# Nanobody design against an Alteromonadaceae phage tail protein

Target, an Alteromonadaceae phage tail protein or one domain of it: MKPLPKLYTNSHYPLTLIYKDKDGVPIDITGYTAKLVIRRSLYTTPEIEKTATIGGLDGEITFTVEPADTVDILEADVDAAKYLMGAVMTDTAGKTLTILQSQIEVRRNIVQS

Starting nanobody (VHH): EVQLVESGGGLVQTGDSLRLSCAASGSDEIFDAMAWFRQAPGKQRELVARVIKSGRLDYADFAKVRFTISRDTAKQTVYLQMSSLRPEDTAVYYCAVDLGVIRYWGQGTQVTVSS

Structure prediction before any mutation:
């Protein structure tokens, strides 16, 4: 599992994913789409869903979780919790590929306003 | 968490050389790639050079004669040697590393090349 930066509530969280070939060379993904989901469990409604900005030639997939997405994500009196984080990408032929299956720690921001 | 610290930027004159350094911390794994990007005011960020885990080097056309990327794996550090600098090289230079599918970005270091 690759380390992910912690997500602080009420803050911007940019996430950059790179789609690469077997040799680690980024692939041209012009025309693709991608979706990020953050959820408490596999059996609940996702707390966050985001659509990517696609970087094209450099295989770059950018998601930005915004302050409004996370202001109420944690339950009362909970300072931190682990969430599931996943991303899928859909190519121009409609084929869907999983590009991220991970966990992320969500922490309550000390700065709440 | 992976953190990147760029250094070596500054104000120089046309024709000068600069060496940028980027030290990565927060992971013991060998990065899949280490790279330099740049962004001039009002322009999109663009690749300058990249070194892949296998040792393959990729350069943008503008960089392949004048710039050299290198890596010190033991120090988790990537360098960009820039020579024959021109005013159009003026930009914020960003270090990036790829670990798995995730690209991590540095905060950037300003390079300014005066006439």
């Amino acid at each position: 599992m690759k380390p992910l930066p912690k997500l602080y509530t009420n803050s911007h969280y940019p996430l950059t994913l790179i789609y690469k070939d077997k040799d680690g060379v980024p692939i041209d993904i012009t025309g693709y789409t991608a979706k990020l989901v953050i959820r408490r469990s596999l059996y609940t409604t996702p707390e966050i869903e985001k659509t990517a900005t696609i970087g094209g030639l450099d295989g770059e997939i950018t998601f930005t979780v915004e302050p409004a997405d996370t202001v109420d994500i944690l339950e009362a009196d909970v300072d931190a919790a682990k969430y599931l984080m996943g991303a899928v990408m859909t190519d121009t032929a409609g084929k869907t590929l999983t590009i991220l299956q991970s966990q992320i720690e969500v922490r309550r921001n000390i700065v709440q306003s | 968490e992976v953190q990147l610290v760029e250094s070596g930027g500054g104000l120089v004159q046309t024709g000068d050389s600069l060496r940028l350094s980027c030290a990565a911390s927060g992971s013991d794994e060998i990065f899949d790639a280490m790279a330099w990007f740049r962004q001039a005011p009002g322009k999109q960020r663009e690749l300058v050079a990249r070194v892949i885990k296998s040792g393959r080097l990729d350069y943008a056309d503008f960089a392949k004669v004048r710039f050299t990327i290198s890596r010190d794996t033991a120090k988790q550090t990537v360098y960009l040697q820039m020579s024959s600098l021109r005013p159009e090289d003026t930009a914020v230079y960003y270090c990036a590393v790829d670990l798995g599918v995730i690209r991590y970005w540095g905060q950037g270091t300003q390079v300014t090349v005066s006439s």

Residues are numbered sequentially along each chain, without an antibody numbering scheme. All structures and binding outcomes were computed, and none was measured.

The site centred on the target strand L15 to I18, with E60 and D58 alongside it, K20 to P26 in the following loop, and the N-terminal segment nearby. In the starting model, the binder's CDR3 paired with the strand through backbone hydrogen bonds from V101 to target I18 and from R103 to target T16. Between them, binder I102 lay against target L4, L15 and L17. CDR2 covered target V25 and P26, while E29 and D32 in CDR1 formed salt bridges with target K2 and K20, respectively.

Each variant was built on and compared with the best design so far, called the parent. All mutations were in the binder.

## 1. R56H + G100K

With R56H + G100K, the modelled interaction got weaker. In CDR2, R56 had rested on target V25, whereas the shorter histidine made no lasting contact. K100 in CDR3 kept the backbone hydrogen bond to target K20 but may have brought an unwelcome positive charge near it. Framework R45 also lost its salt bridge with target E60.

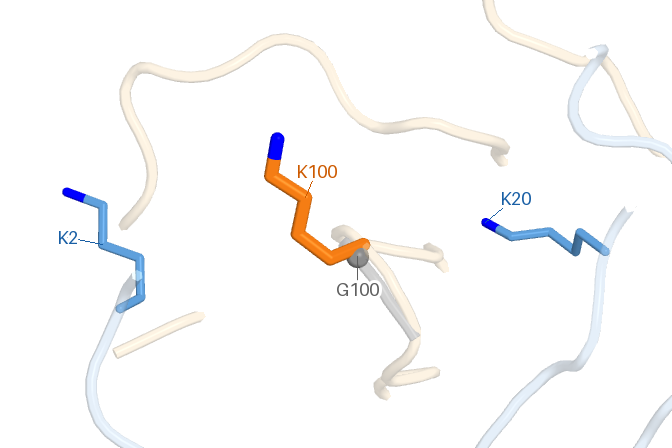
G100K near target K2 and K20, with the old side chain in gray, the new one in orange and target residues in blue. These views use one predicted model apiece and draw its polar contacts as dashes; the description keeps to bonds found in a majority of the models.

## 2. I52V + V101D

I52V + V101D was computed to be unfavorable. Trimming I52 removed its contact with target V25, and its CDR2 neighbours R50 and R56 came off target P26 and V25. D101 preserved the CDR3 backbone bond to target I18, but placed a carboxylate in largely nonpolar surroundings. Either change could account for the result.

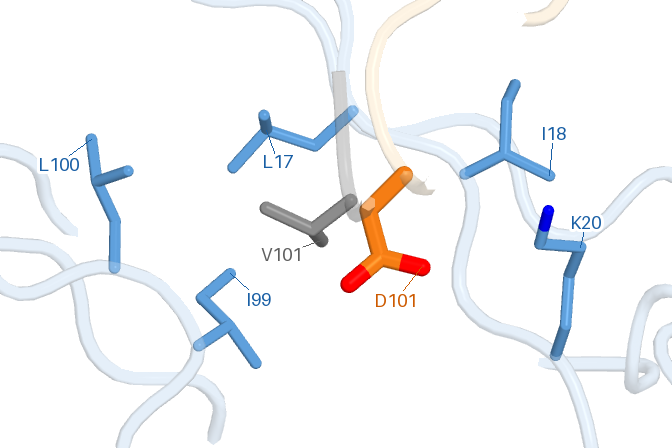
V101D among target L17, I18, K20, I99 and L100.

## 3. D98E + V101P

D98E + V101P, both in CDR3, gave a predicted gain and became the parent. D98 had only grazed target I18 and K20. Glutamate, one methylene longer, lay against I18 and formed a salt bridge with K20.

P101 retained the backbone bond to target I18, presumably through its carbonyl, since proline has no amide hydrogen. Its ring may also have stiffened the loop. The pair came out ahead although binder I102 lost contact with target L15.

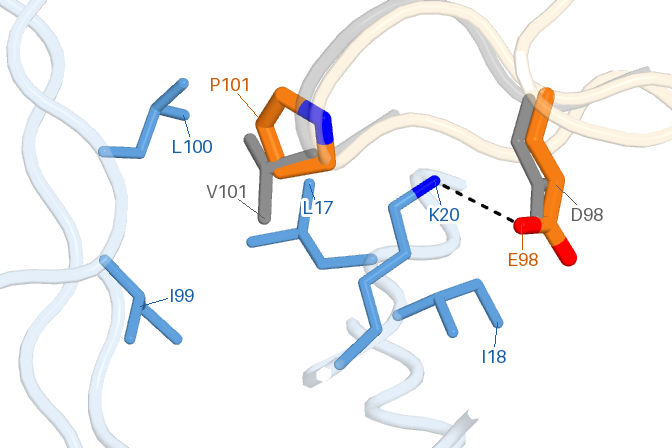
V101P and D98E with target L17, I18, K20, I99 and L100.

## 4. E98R + R103Y

E98R + R103Y was predicted to destabilize the complex severely. No reliable binding arrangement emerged, so only the parent's contacts offered clues. There, E98 had paired with target K20, and R103 with target D58 and E60. Reversing one CDR3 charge and removing the other probably spoiled this electrostatic match.

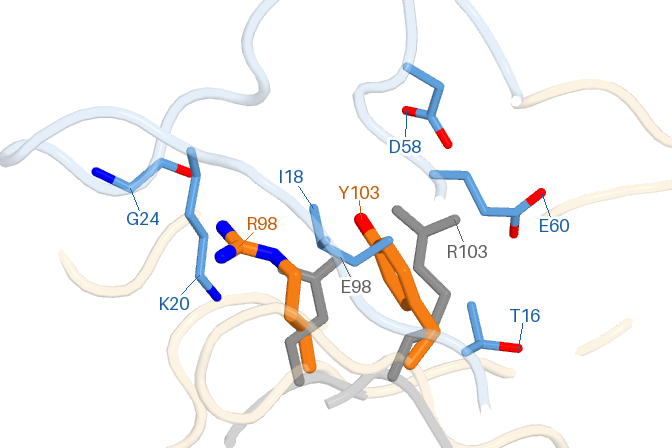
R103Y and E98R laid onto the parent's pose, with target T16, I18, K20, G24, D58 and E60.

## 5. R56M + E98L

A large predicted loss followed R56M + E98L, and the nanobody could not be placed with confidence. Leucine might have replaced the contact of E98 with target I18, but could not form its salt bridge with K20. The effect of replacing R56, which had touched target V25, could not be separated from this.

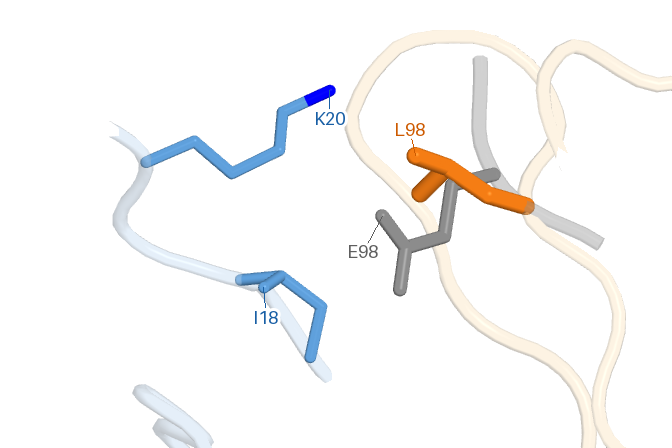
E98L with target I18 and K20.

## 6. I30E + R103K

I30E + R103K made the modelled interaction stronger, and both mutations were carried forward. Position 30 in CDR1 had no persistent target contact before or after. K103 kept the backbone bond and packing with target T16 and the salt bridge with E60. It now also leaned on E60, giving up arginine's contacts with I18 and D58.

Elsewhere, binder R50 gained a hydrogen bond to the backbone of target G24, while coming close to the like charge of K20. These mixed changes did not clearly explain the gain.

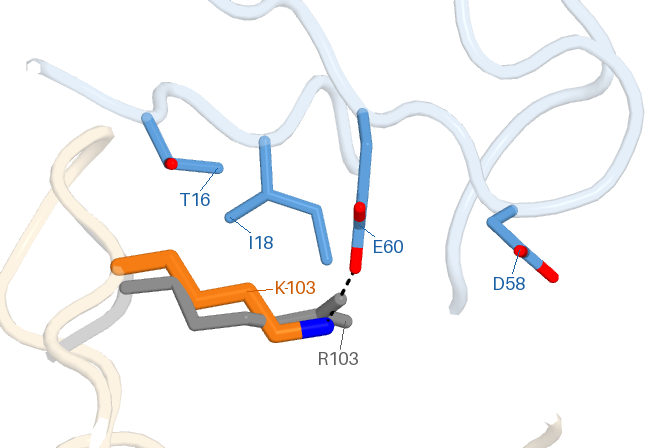
R103K beside target T16, I18, D58 and E60.

## 7. G100E + Y104F

G100E + Y104F was predicted to be harmful. The backbone hydrogen bond at binder position 100 switched from target K20 to K2. F104 only brushed target P3 and P5, much as tyrosine had brushed P3.

Binder L99 and I102 picked up contacts with target P3 and K2, but binder D32 lost its salt bridge with K20 and R50 its bond to G24. The pattern suggested a shift toward the target's N-terminus at the expense of the K20 loop.

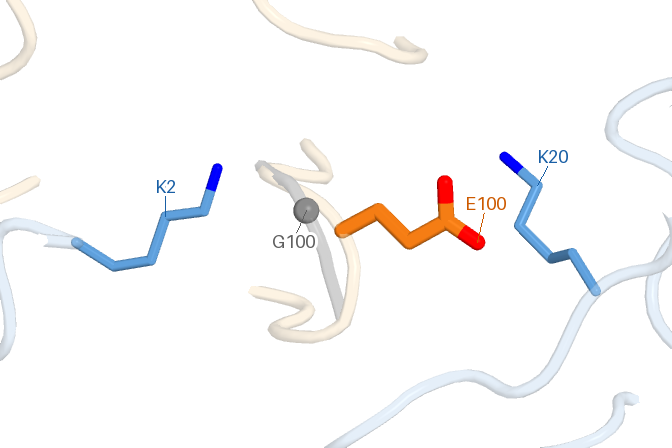
G100E with target K2 and K20.

## 8. D32S + I52F

The modelled interaction got much weaker with D32S + I52F. Serine in CDR1 left only a faint contact with target K20 in place of a salt bridge. Phenylalanine in CDR2 added bulk but hardly reached target G24, and binder R50 lost its hydrogen bond to that residue. New contacts from binder P101 and I102 to target M1 apparently did not offset the looser hold on this loop.

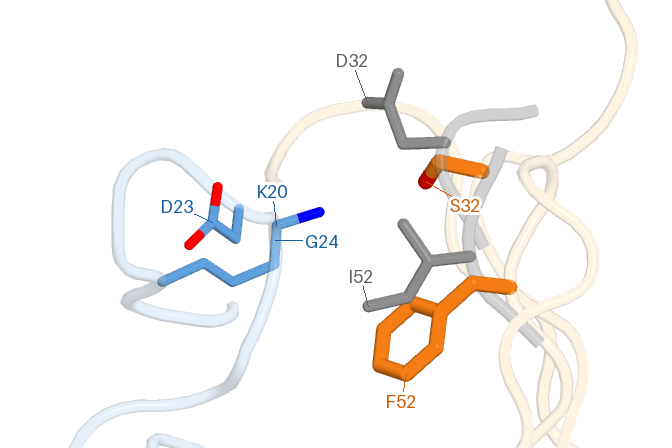
I52F and D32S near target K20, D23 and G24.

## 9. D32W + R50I

D32W + R50I was computed to be highly unfavorable, leaving no trustworthy model of the complex. In the parent, D32 had paired with target K20, while R50 had bonded to the G24 backbone and rested on P26. Tryptophan lacks the charge and isoleucine the side-chain donor for those polar contacts, which may explain the loss.

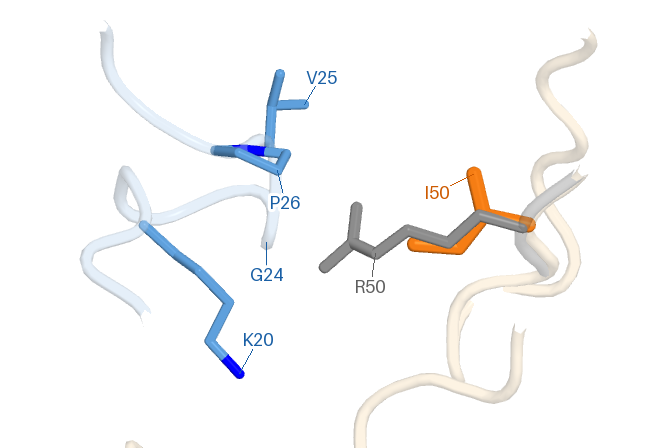
R50I superimposed on the parent's pose, with target K20, G24, V25 and P26.

## 10. E98W + L99Y

E98W + L99Y brought a large predicted loss, and the binding geometry became uncertain. These adjacent CDR3 residues had served different parts of the target, with E98 on I18 and K20, and L99 on K2. Two aromatic rings may have crowded the interface, and tryptophan could not supply the salt bridge to K20.

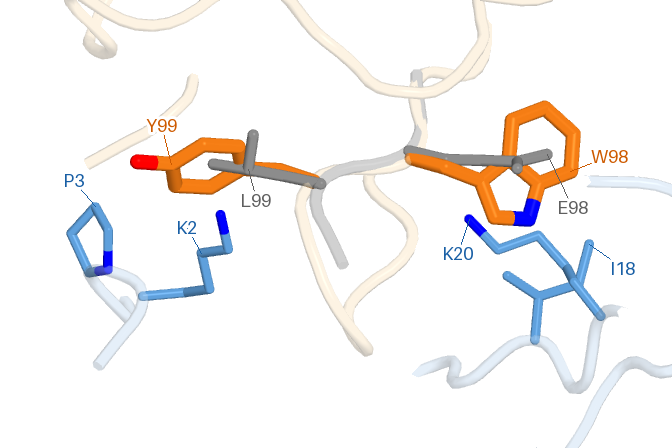
E98W and L99Y laid onto the parent's pose, with target K2, P3, I18 and K20.

## 11. D32S + Y104G

D32S + Y104G was predicted to be very harmful, with no dependable placement of the nanobody. Serine again removed a charge that had paired with target K20. Y104 had made only marginal contact with target P3, so any cost of glycine may have come from a more flexible CDR3 or poorer packing within the binder.

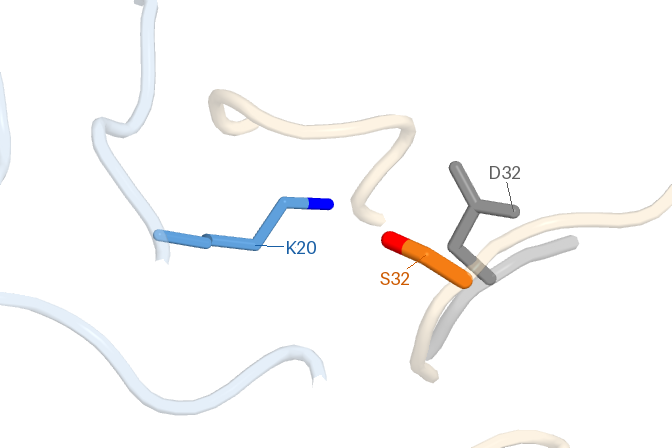
D32S overlaid on the parent's pose beside target K20.

## 12. P101I + K103L

P101I + K103L greatly weakened the modelled interaction. Both CDR3 backbone bonds to the target strand survived, I101 added a contact with target L17, and L103 still lay against T16 and E60. However, leucine could not form the salt bridge with E60, and binder D32 lost its own with target K20. Extra nonpolar contact seemed a poor exchange for charge pairing, although losing proline's rigidity may also have mattered.

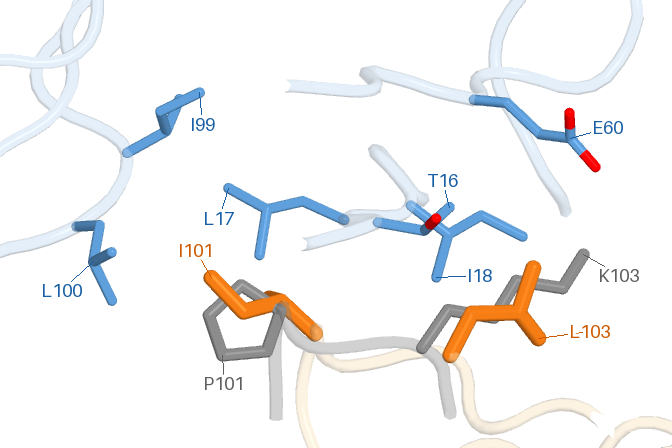
P101I and K103L with target T16, L17, I18, E60, I99 and L100.

## 13. E29D + I102P

For E29D + I102P, the prediction was a strongly destabilized complex with no well-defined arrangement. E29 in CDR1 had lain along target K2 and paired with its charge, which the shorter aspartate might reach less easily. I102 had contacted target L4 from between the two strand-pairing residues of CDR3, where proline could plausibly distort the backbone.

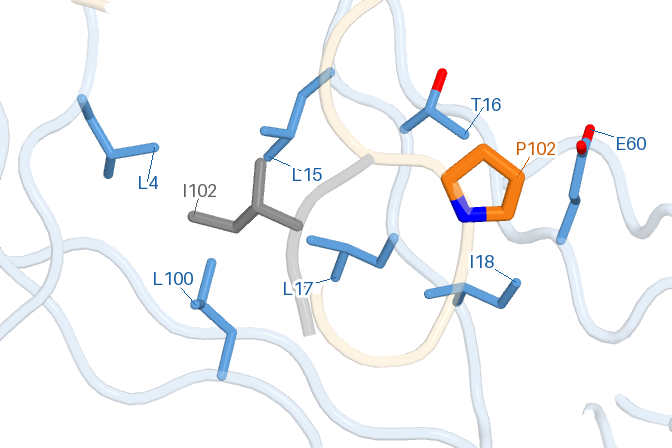
I102P laid onto the parent's pose, with target L4, L15, T16, L17, I18, E60 and L100.

## 14. G26V + R50A

G26V + R50A was computed to be strongly unfavorable and yielded no credible pose. Alanine was presumably too short to replace the contacts of R50 with target G24 and P26. G26 had made no lasting target contact, but valine could have restricted the backbone at the start of CDR1.

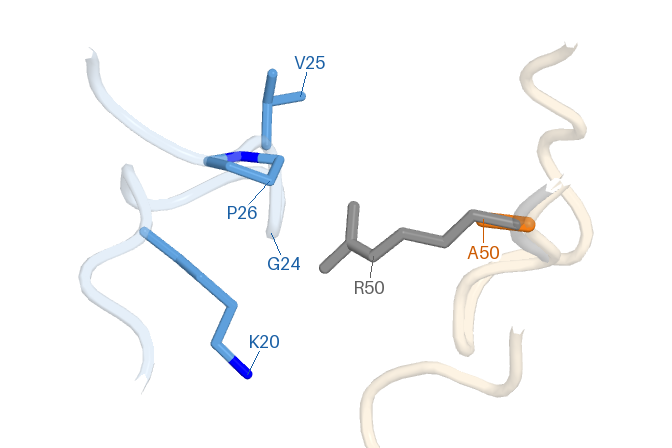
R50A superimposed on the parent's pose, with target K20, G24, V25 and P26.

## 15. S27W + Y104F

S27W + Y104F produced a large predicted gain and became the parent. S27 in CDR1 had not engaged the target, whereas tryptophan lay against M1 and P3. In CDR3, F104 settled onto target P3 and L4. Binder V2 and L99 also closed around P3, with V2 forming a backbone hydrogen bond to it.

The target's N-terminal segment thus appeared to gain a hydrophobic cradle. Y104F had also been part of the predicted loss in variant 7, so its value may depend on the accompanying mutation. The salt bridge from binder D32 to target K20 disappeared, suggesting that it was dispensable here.

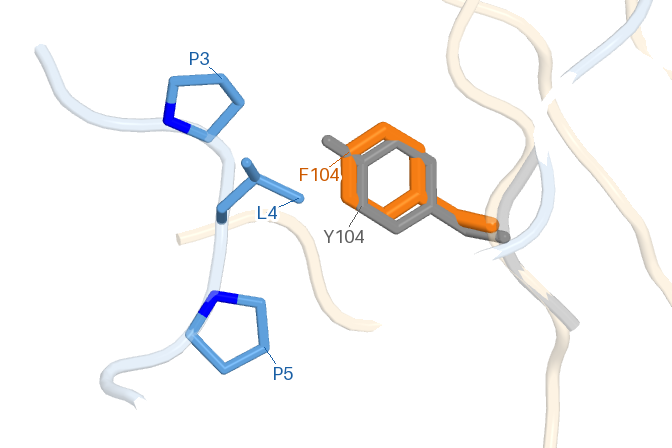
Y104F beside target P3, L4 and P5.

## 16. D28E + G100T

D28E + G100T was predicted to be harmless but no real improvement, and the parent was retained. Position 28 in CDR1 lost only a glancing contact with target M1. T100 hydrogen-bonded to target K20 and packed against it, where glycine had offered just a backbone bond. A small, neutral side chain seemed to be tolerated here.

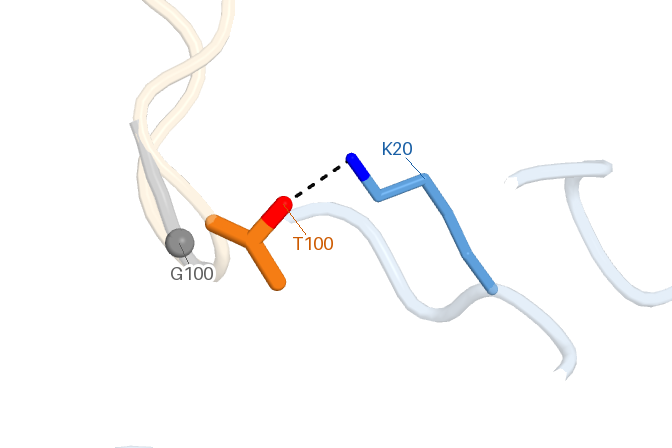
G100T beside target K20.

## 17. D28N + G100R

With D28N + G100R, the modelled interaction got far weaker. N28 skimmed target M1 as aspartate had. R100 lay along target K20 and bonded to the backbones of K20 and D21. In CDR2, R56 gained a bond to the backbone of target D23, while R50 lost its bond to G24. The added contacts did not explain the loss, but a long, charged side chain beside K20 may have cost more than they returned.

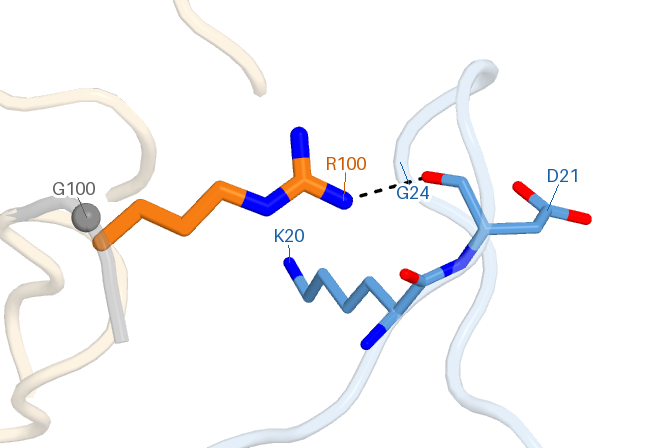
G100R with target K20, D21 and G24.

## Final design

The best design was variant 15, carrying S27W + I30E + D98E + V101P + R103K + Y104F. Its interface was modelled with confidence, and its predicted interaction was far stronger than that of the starting nanobody.

Final sequence: EVQLVESGGGLVQTGDSLRLSCAASGWDEEFDAMAWFRQAPGKQRELVARVIKSGRLDYADFAKVRFTISRDTAKQTVYLQMSSLRPEDTAVYYCAVELGPIKFWGQGTQVTVSS

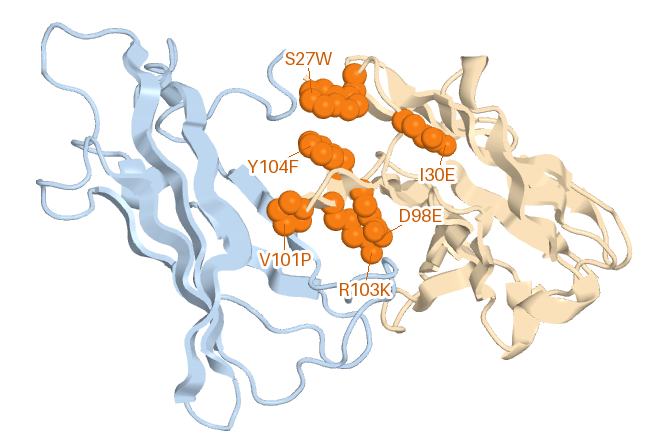
The final complex, with the target in pale blue, the binder in pale orange and side chains that differ from the start as orange spheres.

## What the predictions favor

Mutations were always made in pairs, so preferences at single positions are inferences. The predictions favored a CDR3 paired with the target strand through the backbones of P101 and K103, with hydrophobic I102 against target L4 and L100, and framework W105 bonded to target T16. Complementary charges flanked this pairing: glutamate at binder position 98 for target K20, and lysine at 103 for target E60.

At the target's N-terminus, they favored aromatic W27 and F104, joined by binder V2 and L99 around target P3. Binder E1 and V2 added backbone bonds to target K2 and P3. On the loop after the strand, they favored keeping binder R50, a long hydrogen-bond donor reaching target G24 and P26, with nonpolar I52 beside it.

Changes to avoid, on these predictions, were nonpolar or positive residues at binder position 98, loss of the positive charge at 103, proline at 102, glycine at 104, and replacement of R50 or I52. Position 100 suited glycine or threonine, while every variant with a long, charged residue there lost ground, whatever the sign. Replacing D32 or R56 also always accompanied a predicted loss, although neither held a steady target contact in the final model.